Tuning a minibinder against a tubulin/FtsZ GTPase domain

The starting design is a minibinder of 68 residues with three helices, and it has no reliably predicted way of sitting on its target. That target is a tubulin/FtsZ GTPase domain-containing protein from Arcobacteraceae, possibly just one domain of it. All structures and outcomes here come from prediction, not measurement, and real binding may differ.

Target sequence: MKKVTIIGLGGAGINFLNYLRKKELKNLDLKLLPIEDENIDKNLIEKEIIKDSKVFVVFGVGSNIEKYLLLSDILNQLNLISSYIVLKPFSFEAKTKLQQFENIVEKFKDKSLKIIENDIIQSLGDNLSIKDGFENIDNEIFEFIKLELSKS

Starting design: SEEELAERLREHFREWVRENPDANVSTLFAPGNVLYAIIQDGGLSDGSDRTYEKGVERIQAAIEKAQR

The two are predicted to dock like this:
């Protein structure tokens, strides 16, 4: 049985975990670990994470990037194979937020980083609710995780 | 500062989105021109205490227009 930990970091990441709790994932030893921006602590993560699990980290950009780097350092110190999934901010958001996104891409270029763009909501059609739009983004994340898990 | 003002307005819009999950997805893009004008043109750069209130009014007007 595959051991998997999915970390939802910050608001967008935690919202994804809430989406995921409604899904049924079979044949997994699965931990969903919500982490608020201010609560990144190595001892807590080591205590809560499934030992030797494959780790996925889901996050949006809206906080300083130092928390993402701190988490990646902690996971590296724990010798955990980690994949990172970042939500690219909407194209209408602040220039500084888009710059933070670009900084994340550069800092994570030697890591497994999947980019999912919030702007895909624009291509989904005219008669979608906001709720359905964000569920489609969450489904994109879920499909990526399933694909990555199928590779082993 | 302009960045603090923009973030307060973004937070207002995030709350609106949270409270209106059934609204049309087009409303997500409604405040873009308002936020762009505030940040890029310095339209609220004179530092008025009521600048936040004007930004909220403009965001709400843009949302209402997008729902039509």
């Amino acid at each position: 049985m595959k051991k998997v930990t999915i970390i939802g970091l910050g608001g967008a990441g935690i919202n994804f975990l809430n989406y995921l709790r409604k899904k049924e994932l079979k044949n997994l030893d699965l931990k969903l670990l919500p982490i608020e921006d201010e609560n990144i602590d190595k001892n807590l993560i080591e205590k809560e994470i499934i030992k030797d699990s494959k780790v996925f980290v889901v996050f949006g950009v809206g906080s300083n990037i130092e928390k993402y780097l701190l988490l990646s350092d902690i996971l590296n110190q724990l010798n955990l194979i980690s994949s990172y999934i970042v939500l690219k901010p909407f194209s209408f958001e602040a220039k500084t937020k888009l710059q933070q996104f670009e900084n994340i891409v550069e800092k994570f270029k030697d890591k497994s980083l999947k980019i999912i763009e919030n702007d895909i909501i624009q291509s989904l059609g005219d008669n979608l609710s906001i709720k359905d739009g964000f569920e489609n983004i969450d489904n994109e994340i879920f499909e990526f995780i399933k694909l990555e898990l199928s590779k082993s | 500062s302009e960045e603090e003002l923009a973030e307060r307005l973004r937070e207002h819009f995030r709350e609106w989105v949270r409270e209106n999950p059934d609204a049309n997805v087009s409303t997500l893009f409604a405040p873009g021109n308002v936020l762009y004008a505030i940040i890029q043109d310095g339209g609220l750069s004179d530092g008025s205490d009521r600048t936040y209130e004007k930004g909220v009014e403009r965001i709400q007007a843009a949302i209402e227009k997008a729902q039509r």

Each step makes substitutions in the current lead, the best design so far. Residues numbered up to 68 are the binder's, and higher numbers belong to the target.

We begin with Glu3Ser in helix 1, Asp22Leu and Ala23Trp in the following loop, and Leu28Ile in helix 2, none with known contacts. Placed in the starting design, they unfavorably shift predicted binding and are dropped. The variant has no dependable placement either, so contacts cannot explain the difference.

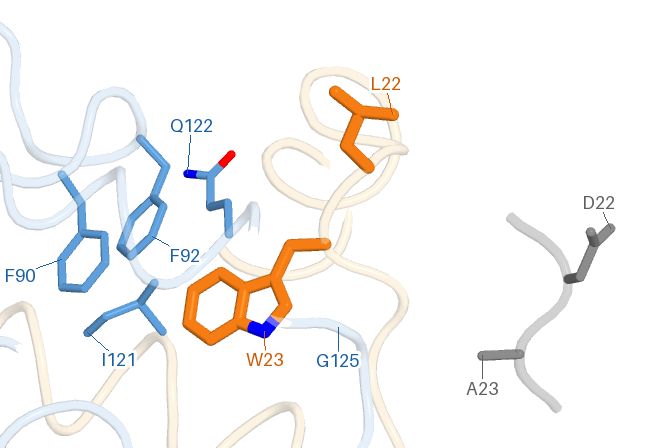
Ala23Trp and Asp22Leu near target Phe90, Phe92 and Ile121, with the old binder overlaid on the new pose; old side chains are gray, new ones orange and target residues blue. These views use one predicted model apiece and draw its polar contacts as dashes; the description keeps to bonds found in a majority of the models.

The next step is Phe29Tyr, in helix 2 of the still unplaced binder. Should it be adopted, the target is predicted to be held more tightly, and it enters the lead. The binder now settles, with Tyr29 against the target's Phe90, Phe92, Ile121 and Gln122 and hydrogen bonded to Asp119. Both rings suit a greasy surface, but only tyrosine has a hydroxyl to offer the aspartate, which probably helps fix one orientation.

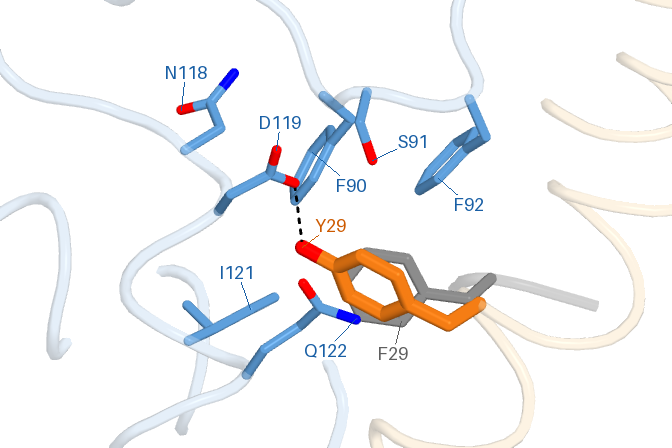
Phe29Tyr among target Phe90, Phe92, Asp119, Ile121 and Gln122.

Trp16Tyr and Leu28Val come together. Trp16, in helix 1, rests on target Ile130, and Leu28 on Phe90 and Phe92. With this pair, predicted affinity falls, and the lead stands. The placement becomes uncertain, perhaps because both replacements are smaller and cover less hydrophobic surface.

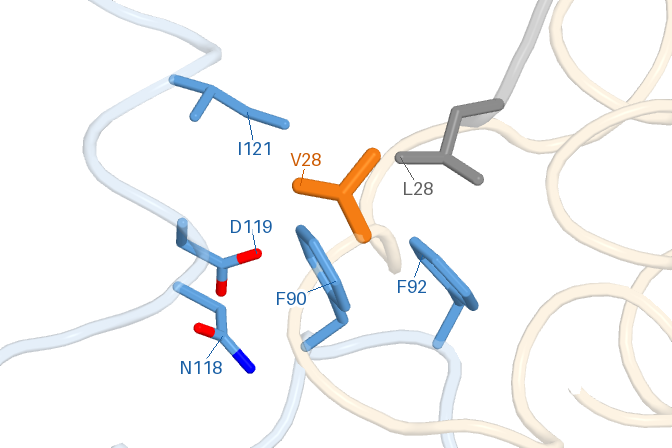
Leu28Val, overlaid on the earlier pose, near target Phe90, Phe92 and Ile121.

Tyr36Lys replaces a helix 2 ring that leans on target Phe92. Our calculations indicate that it favors complex formation, and it is kept. Lys36 still lies along Phe92, touches Glu93 and hydrogen bonds to the backbone of Ser91. Lysine plausibly fits because its carbon chain can cover a ring while its amine reaches a polar partner. Elsewhere, Val25 meets Ile130 and Asn33 meets Phe92, while Tyr29 slips off Phe90.

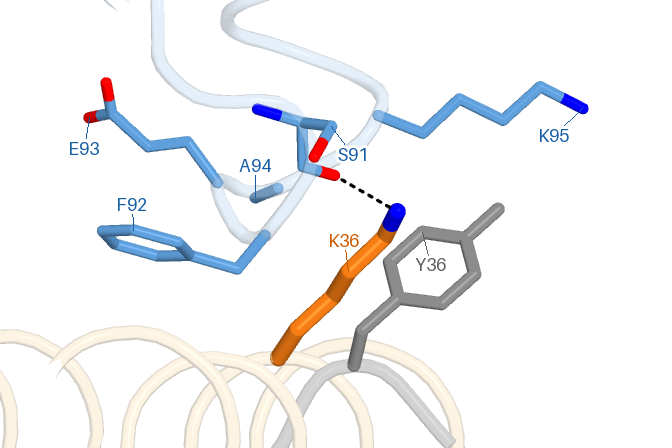
Tyr36Lys beside target Ser91, Phe92 and Glu93.

Ser26Arg and Leu28Met both lie in helix 2, where Ser26 has no regular partner and Leu28 touches the target's Phe90, Phe92 and Ile130. In the current lead, they favorably shift modelled binding, and both stay. Met28 keeps those neighbors, and Arg26 just reaches Asp126. A flexible methionine may fit the cluster better, or the arginine may benefit from the nearby acid; this step cannot separate the two.

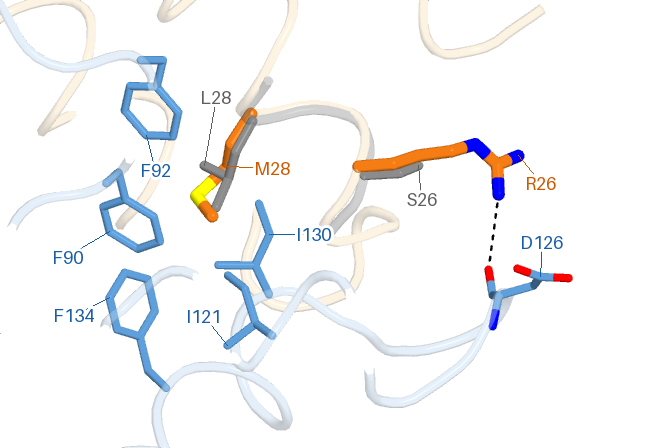
Leu28Met and Ser26Arg with target Phe90, Phe92, Asp126 and Ile130.

Now consider Val17Glu, Pro21Asp, Ala23Met and Asn33Phe. Val17 grazes target Ile130 and Phe134, and Asn33 rests on Phe92. In the loop, Pro21 makes backbone hydrogen bonds with Ile130 and Lys131, and Ala23 with Ile130. Should these be adopted, the expected hold is far weaker, so they are discarded. No clear placement survives. A charge beside hydrophobic residues and a disturbed loop are both plausible causes.

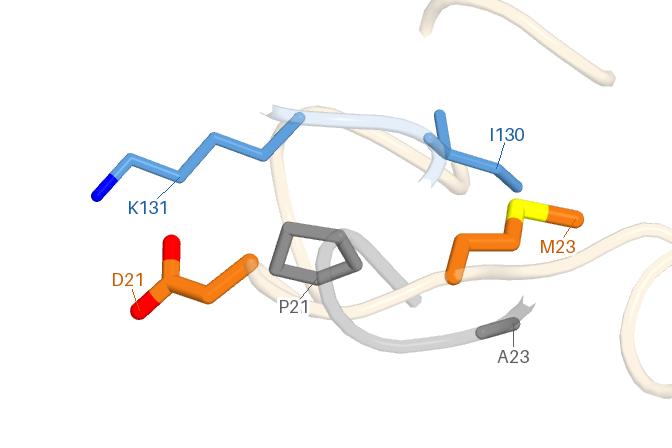
Pro21Asp and Ala23Met, overlaid on the earlier pose, beside target Ile130 and Lys131.

Tyr52Leu changes a helix 3 residue that lies clear of the target. With it, predicted affinity stays about where it was, and the lead keeps tyrosine. Leucine makes no lasting contact either, which likely explains the indifference.

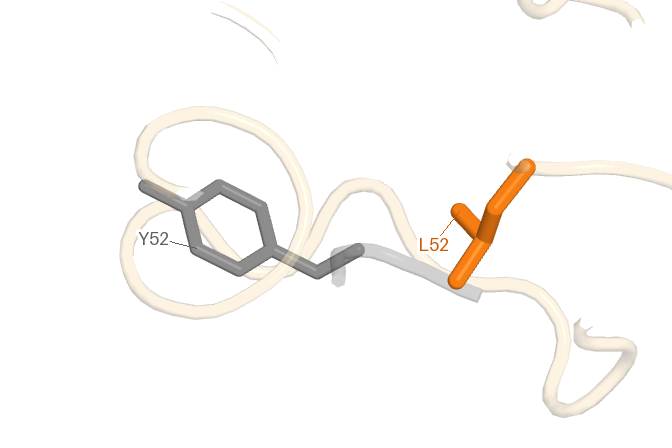
Tyr52Leu, with the old binder overlaid and no target residue close enough to draw.

Tyr29Lys replaces the ring that touches target Phe92 and Gln122 and bonds to Asp119. The calculations indicate that it strongly disfavors complex formation, and Tyr29 remains. The binder loses its defined position. Lysine could in principle pair with the aspartate, so the broad ring appears to matter as well as the polar tip.

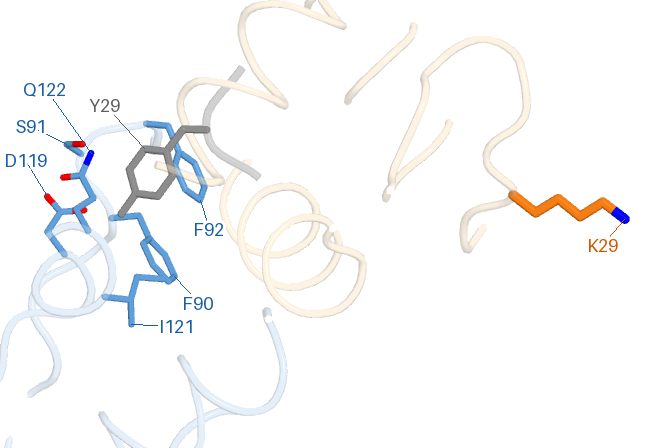
Tyr29Lys, overlaid on the earlier pose, near target Phe92, Asp119 and Gln122.

Asn24Pro arrives with Val34Ala, Ile39Val and Ile59Val. Asn24, in the loop, hydrogen bonds to the backbone of target Asp126, while the others have no regular target partners. Placed in the current lead, the set favorably shifts predicted binding and is carried forward. Pro24 only brushes Asp126 and Leu128 through Ile130, and the other new residues stay clear. Val17 gains contact with Ile130 and Tyr29 with Asp119, but Trp16 and Val25 loosen from Ile130, and Gln40 loses a bond to the Lys95 backbone. Proline may stiffen the entry to helix 2, though this mixed exchange offers no clear explanation.

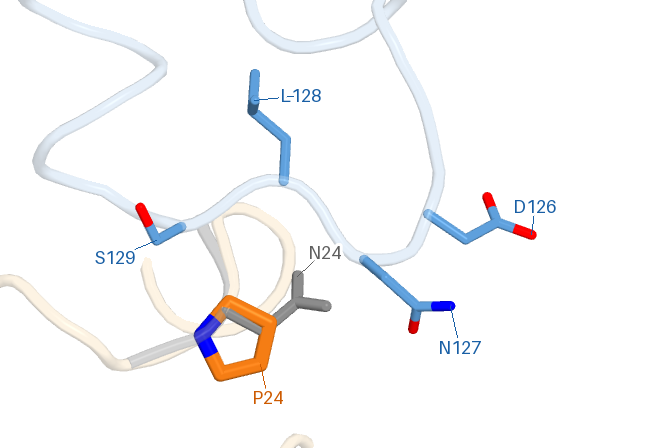
Asn24Pro beside target Asp126, Asn127, Leu128 and Ser129.

Gly32Gln adds a side chain where helix 2 skims target Phe92. Should it be adopted, the target is predicted to be held more weakly, so glycine stays. Gln32 does lie against Phe92, but Lys36 loses its bond to the Ser91 backbone. The added bulk probably interferes with the helix's close approach.

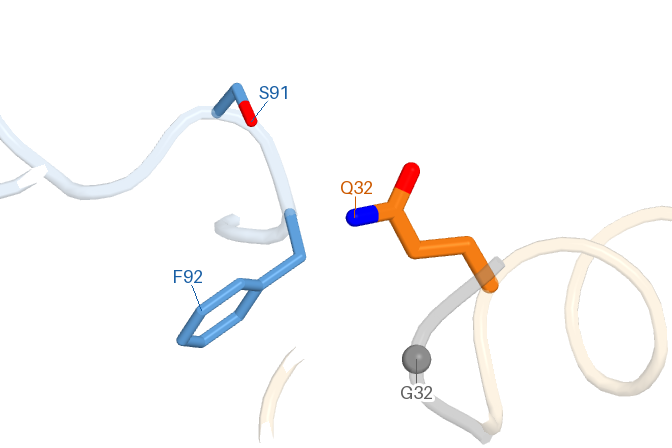
Gly32Gln near target Ser91 and Phe92, with the old binder overlaid.

Tyr29Trp enlarges the ring that now contacts the target's Phe90, Phe92, Asp119 and Gln122. With it, computed affinity falls, and the lead is unchanged. Trp29 keeps those neighbors, adds Ile121 and hydrogen bonds to Ser91 and Gln122, but no longer bonds to Asp119. Taken with phenylalanine and lysine, this suggests that the site prefers a ring that can also bond to that aspartate.

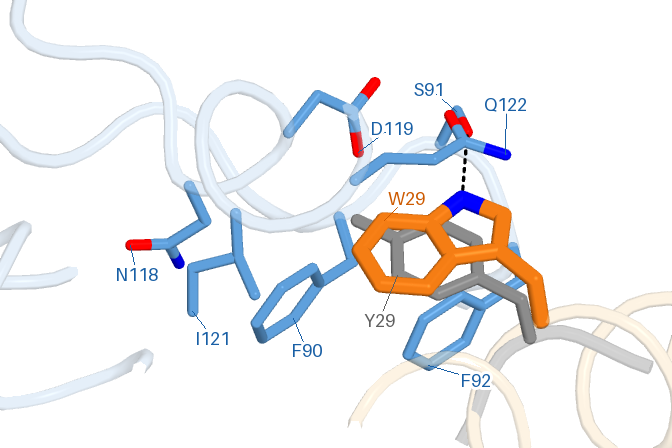
Tyr29Trp among target Phe90, Ser91, Phe92, Asp119 and Gln122.

Another step combines Arg10Phe, Met28Asn, Gly32Ile and Lys36Tyr. Arg10, in helix 1, touches target Ala94, and Met28 nestles among Phe90, Phe92, Ile130 and Phe134. Gly32 and Lys36 flank Phe92, the lysine bonding to Ser91. Our calculations indicate that the group strongly disfavors complex formation, and it is dropped. The binder has no settled place. Likely contributors are a polar residue in the hydrophobic cluster, crowding at position 32 and reversal of the helpful Tyr36Lys.

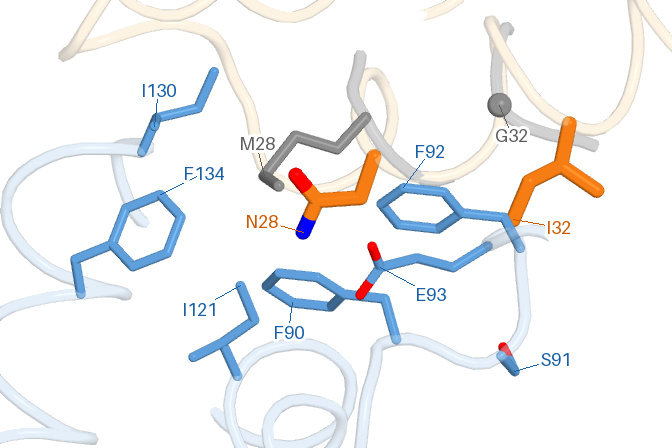
Met28Asn and Gly32Ile, overlaid on the earlier pose, near target Phe90, Phe92, Ile130 and Phe134.

Asp41Glu lengthens a helix 2 acid that has no regular target partner. In the current lead, it leaves modelled binding roughly where it was and is not retained. Glu41 also stays clear and carries the same charge, so the target presumably sees little difference.

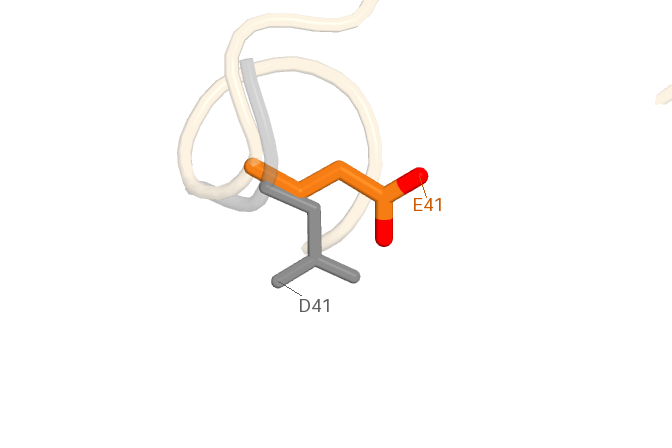
Asp41Glu, with no target residue close enough to draw.

Next come Arg10Asp, Pro21Ala, Ala23Ser and Asn33Asp. The old residues touch target Ala94, pair with the backbone of Ile130 and Lys131, and graze Phe92. Should the set be adopted, the expected hold is much weaker, and it is set aside. The placement becomes unreliable. The loop may lose its shape, or the new acids may be unwelcome near target Glu93.

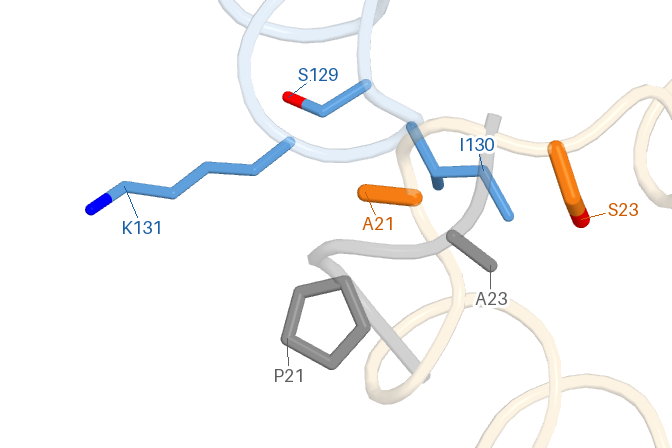
Pro21Ala and Ala23Ser, overlaid on the earlier pose, beside target Ser129, Ile130 and Lys131.

Phe13Met, Trp16Tyr, Val25Leu and Tyr29Arg span two helices. Phe13 and Trp16 lightly touch target Phe92 and Ile130, respectively. Val25 sits against Ile121 and Leu128, pairing with the latter's backbone, and Tyr29 bonds to Asp119. With these substitutions, predicted affinity falls sharply, and none is kept. No trustworthy arrangement emerges. Losing the ring at position 29 could be enough, as lysine suggests, but arginine is not tested alone.

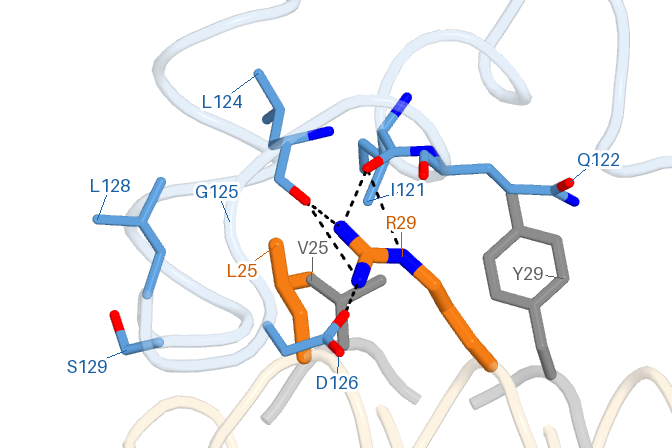
Val25Leu and Tyr29Arg near target Ile121, Gln122 and Leu128.

Arg10Lys and Ala23Lys alter the residue resting on target Ala94 and a loop residue paired with the Ile130 backbone. The calculations indicate that they strongly disfavor complex formation, so the lead stands. Lys23 preserves the backbone bond, while Lys10 only skims Ala94. These modest contact changes do not explain so large a loss.

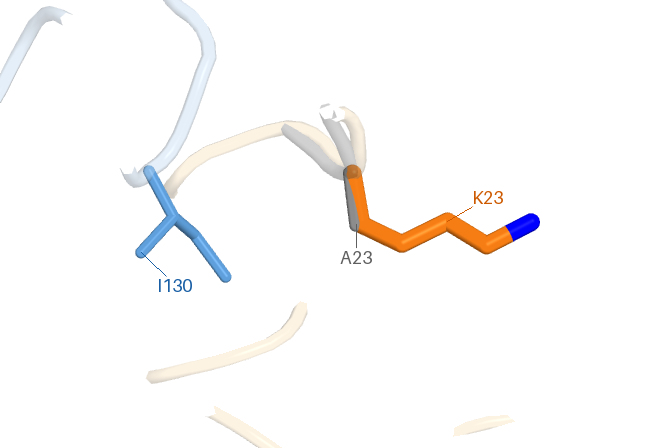
Ala23Lys beside target Ile130.

Pro31Gly changes a helix 2 residue with no consistent target contact. Placed in the current lead, it favorably shifts predicted binding and is adopted. Gly31 has no partner either, but Trp16 settles back onto Ile130. Proline constrains a helix, so removing it may let the binder seat itself better.

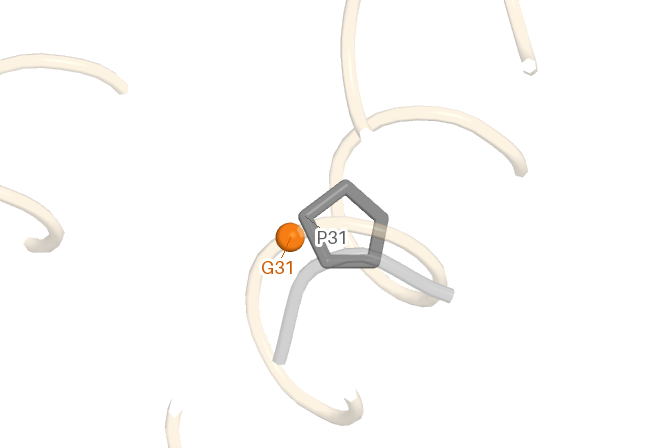
Pro31Gly, with no target residue close enough to draw.

Pro24Gln replaces the loop proline that brushes the target between Asp126 and Ile130. Should it be adopted, the predicted hold is about equally tight, and proline stays. Gln24 touches and hydrogen bonds to Asn127, and Arg10 firms up against Ala94, but Met28 leaves Phe134. The gains and the loss may cancel.

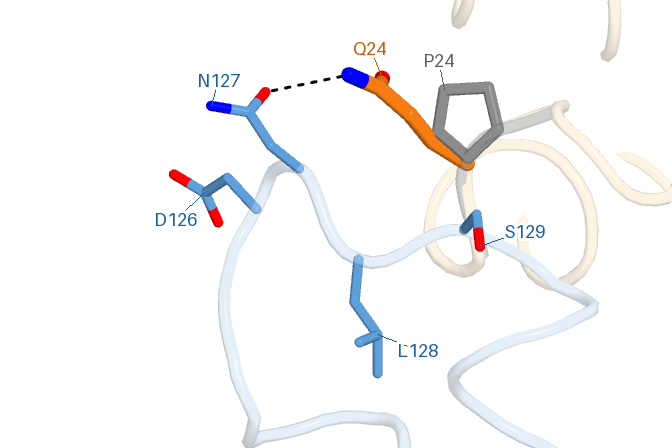
Pro24Gln beside target Asp126, Asn127, Leu128 and Ser129.

Pro21Arg comes with Thr27Ala, Gly43Ala and Thr51Ser. Pro21 pairs with the backbone of target Ile130 and Lys131, Thr27 grazes Ile130, and the others lie clear. With this set, computed affinity rises, and it becomes the lead. Arg21 keeps the backbone bonds and also lies along Lys131, while Val17 gains contact with Phe134. The other new residues have no regular partners. The added contacts may help, though no single substitution can be credited, and the loop pairing evidently does not require proline.

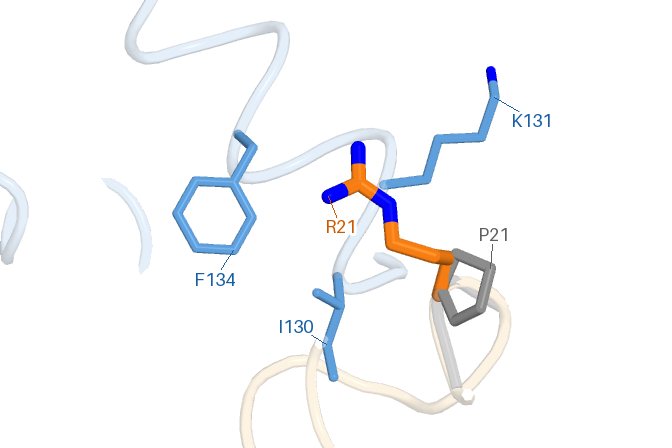
Pro21Arg beside target Ile130, Lys131 and Phe134.

This lead is the best design overall, with a confidently modelled interface and far better predicted binding than the start.

Final design: SEEELAERLREHFREWVRENRDAPVRAMYAGGNALKAIVQDGALSDGSDRSYEKGVERVQAAIEKAQR

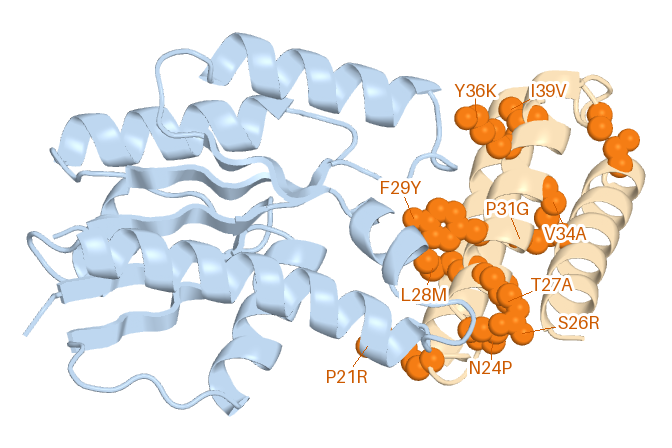
The final complex, with the target pale blue, the binder pale orange and side chains that differ from the start as orange spheres.

The predictions favor a binder that covers the target's hydrophobic patch of Phe90, Phe92, Ile121, Leu128, Ile130 and Phe134. Met28 and Val25 do this from helix 2, supported by Phe13, Trp16 and Val17 from helix 1. The best supported choices are tyrosine at position 29, with its ring on the patch and its bond to Asp119, and lysine at 36, reaching past Phe92 to the Ser91 backbone. Positions 21, 23 and 25 contribute backbone bonds to the target's Leu128, Ile130 and Lys131, and Arg26 adds hydrogen bonds to Asn127 and the Asp126 backbone.

The predictions also favor glycine over glutamine at 32 and over proline at 31. They argue against giving up the ring or the Asp119 bond at 29 and, less directly, against a short or polar residue at 28. Arg10 and Ala23 are best left alone, since every variant changing them fares worse, although neither is tested singly. Binder Arg14 ends up close to the like charge of target Lys97, a possible repulsion that remains untested.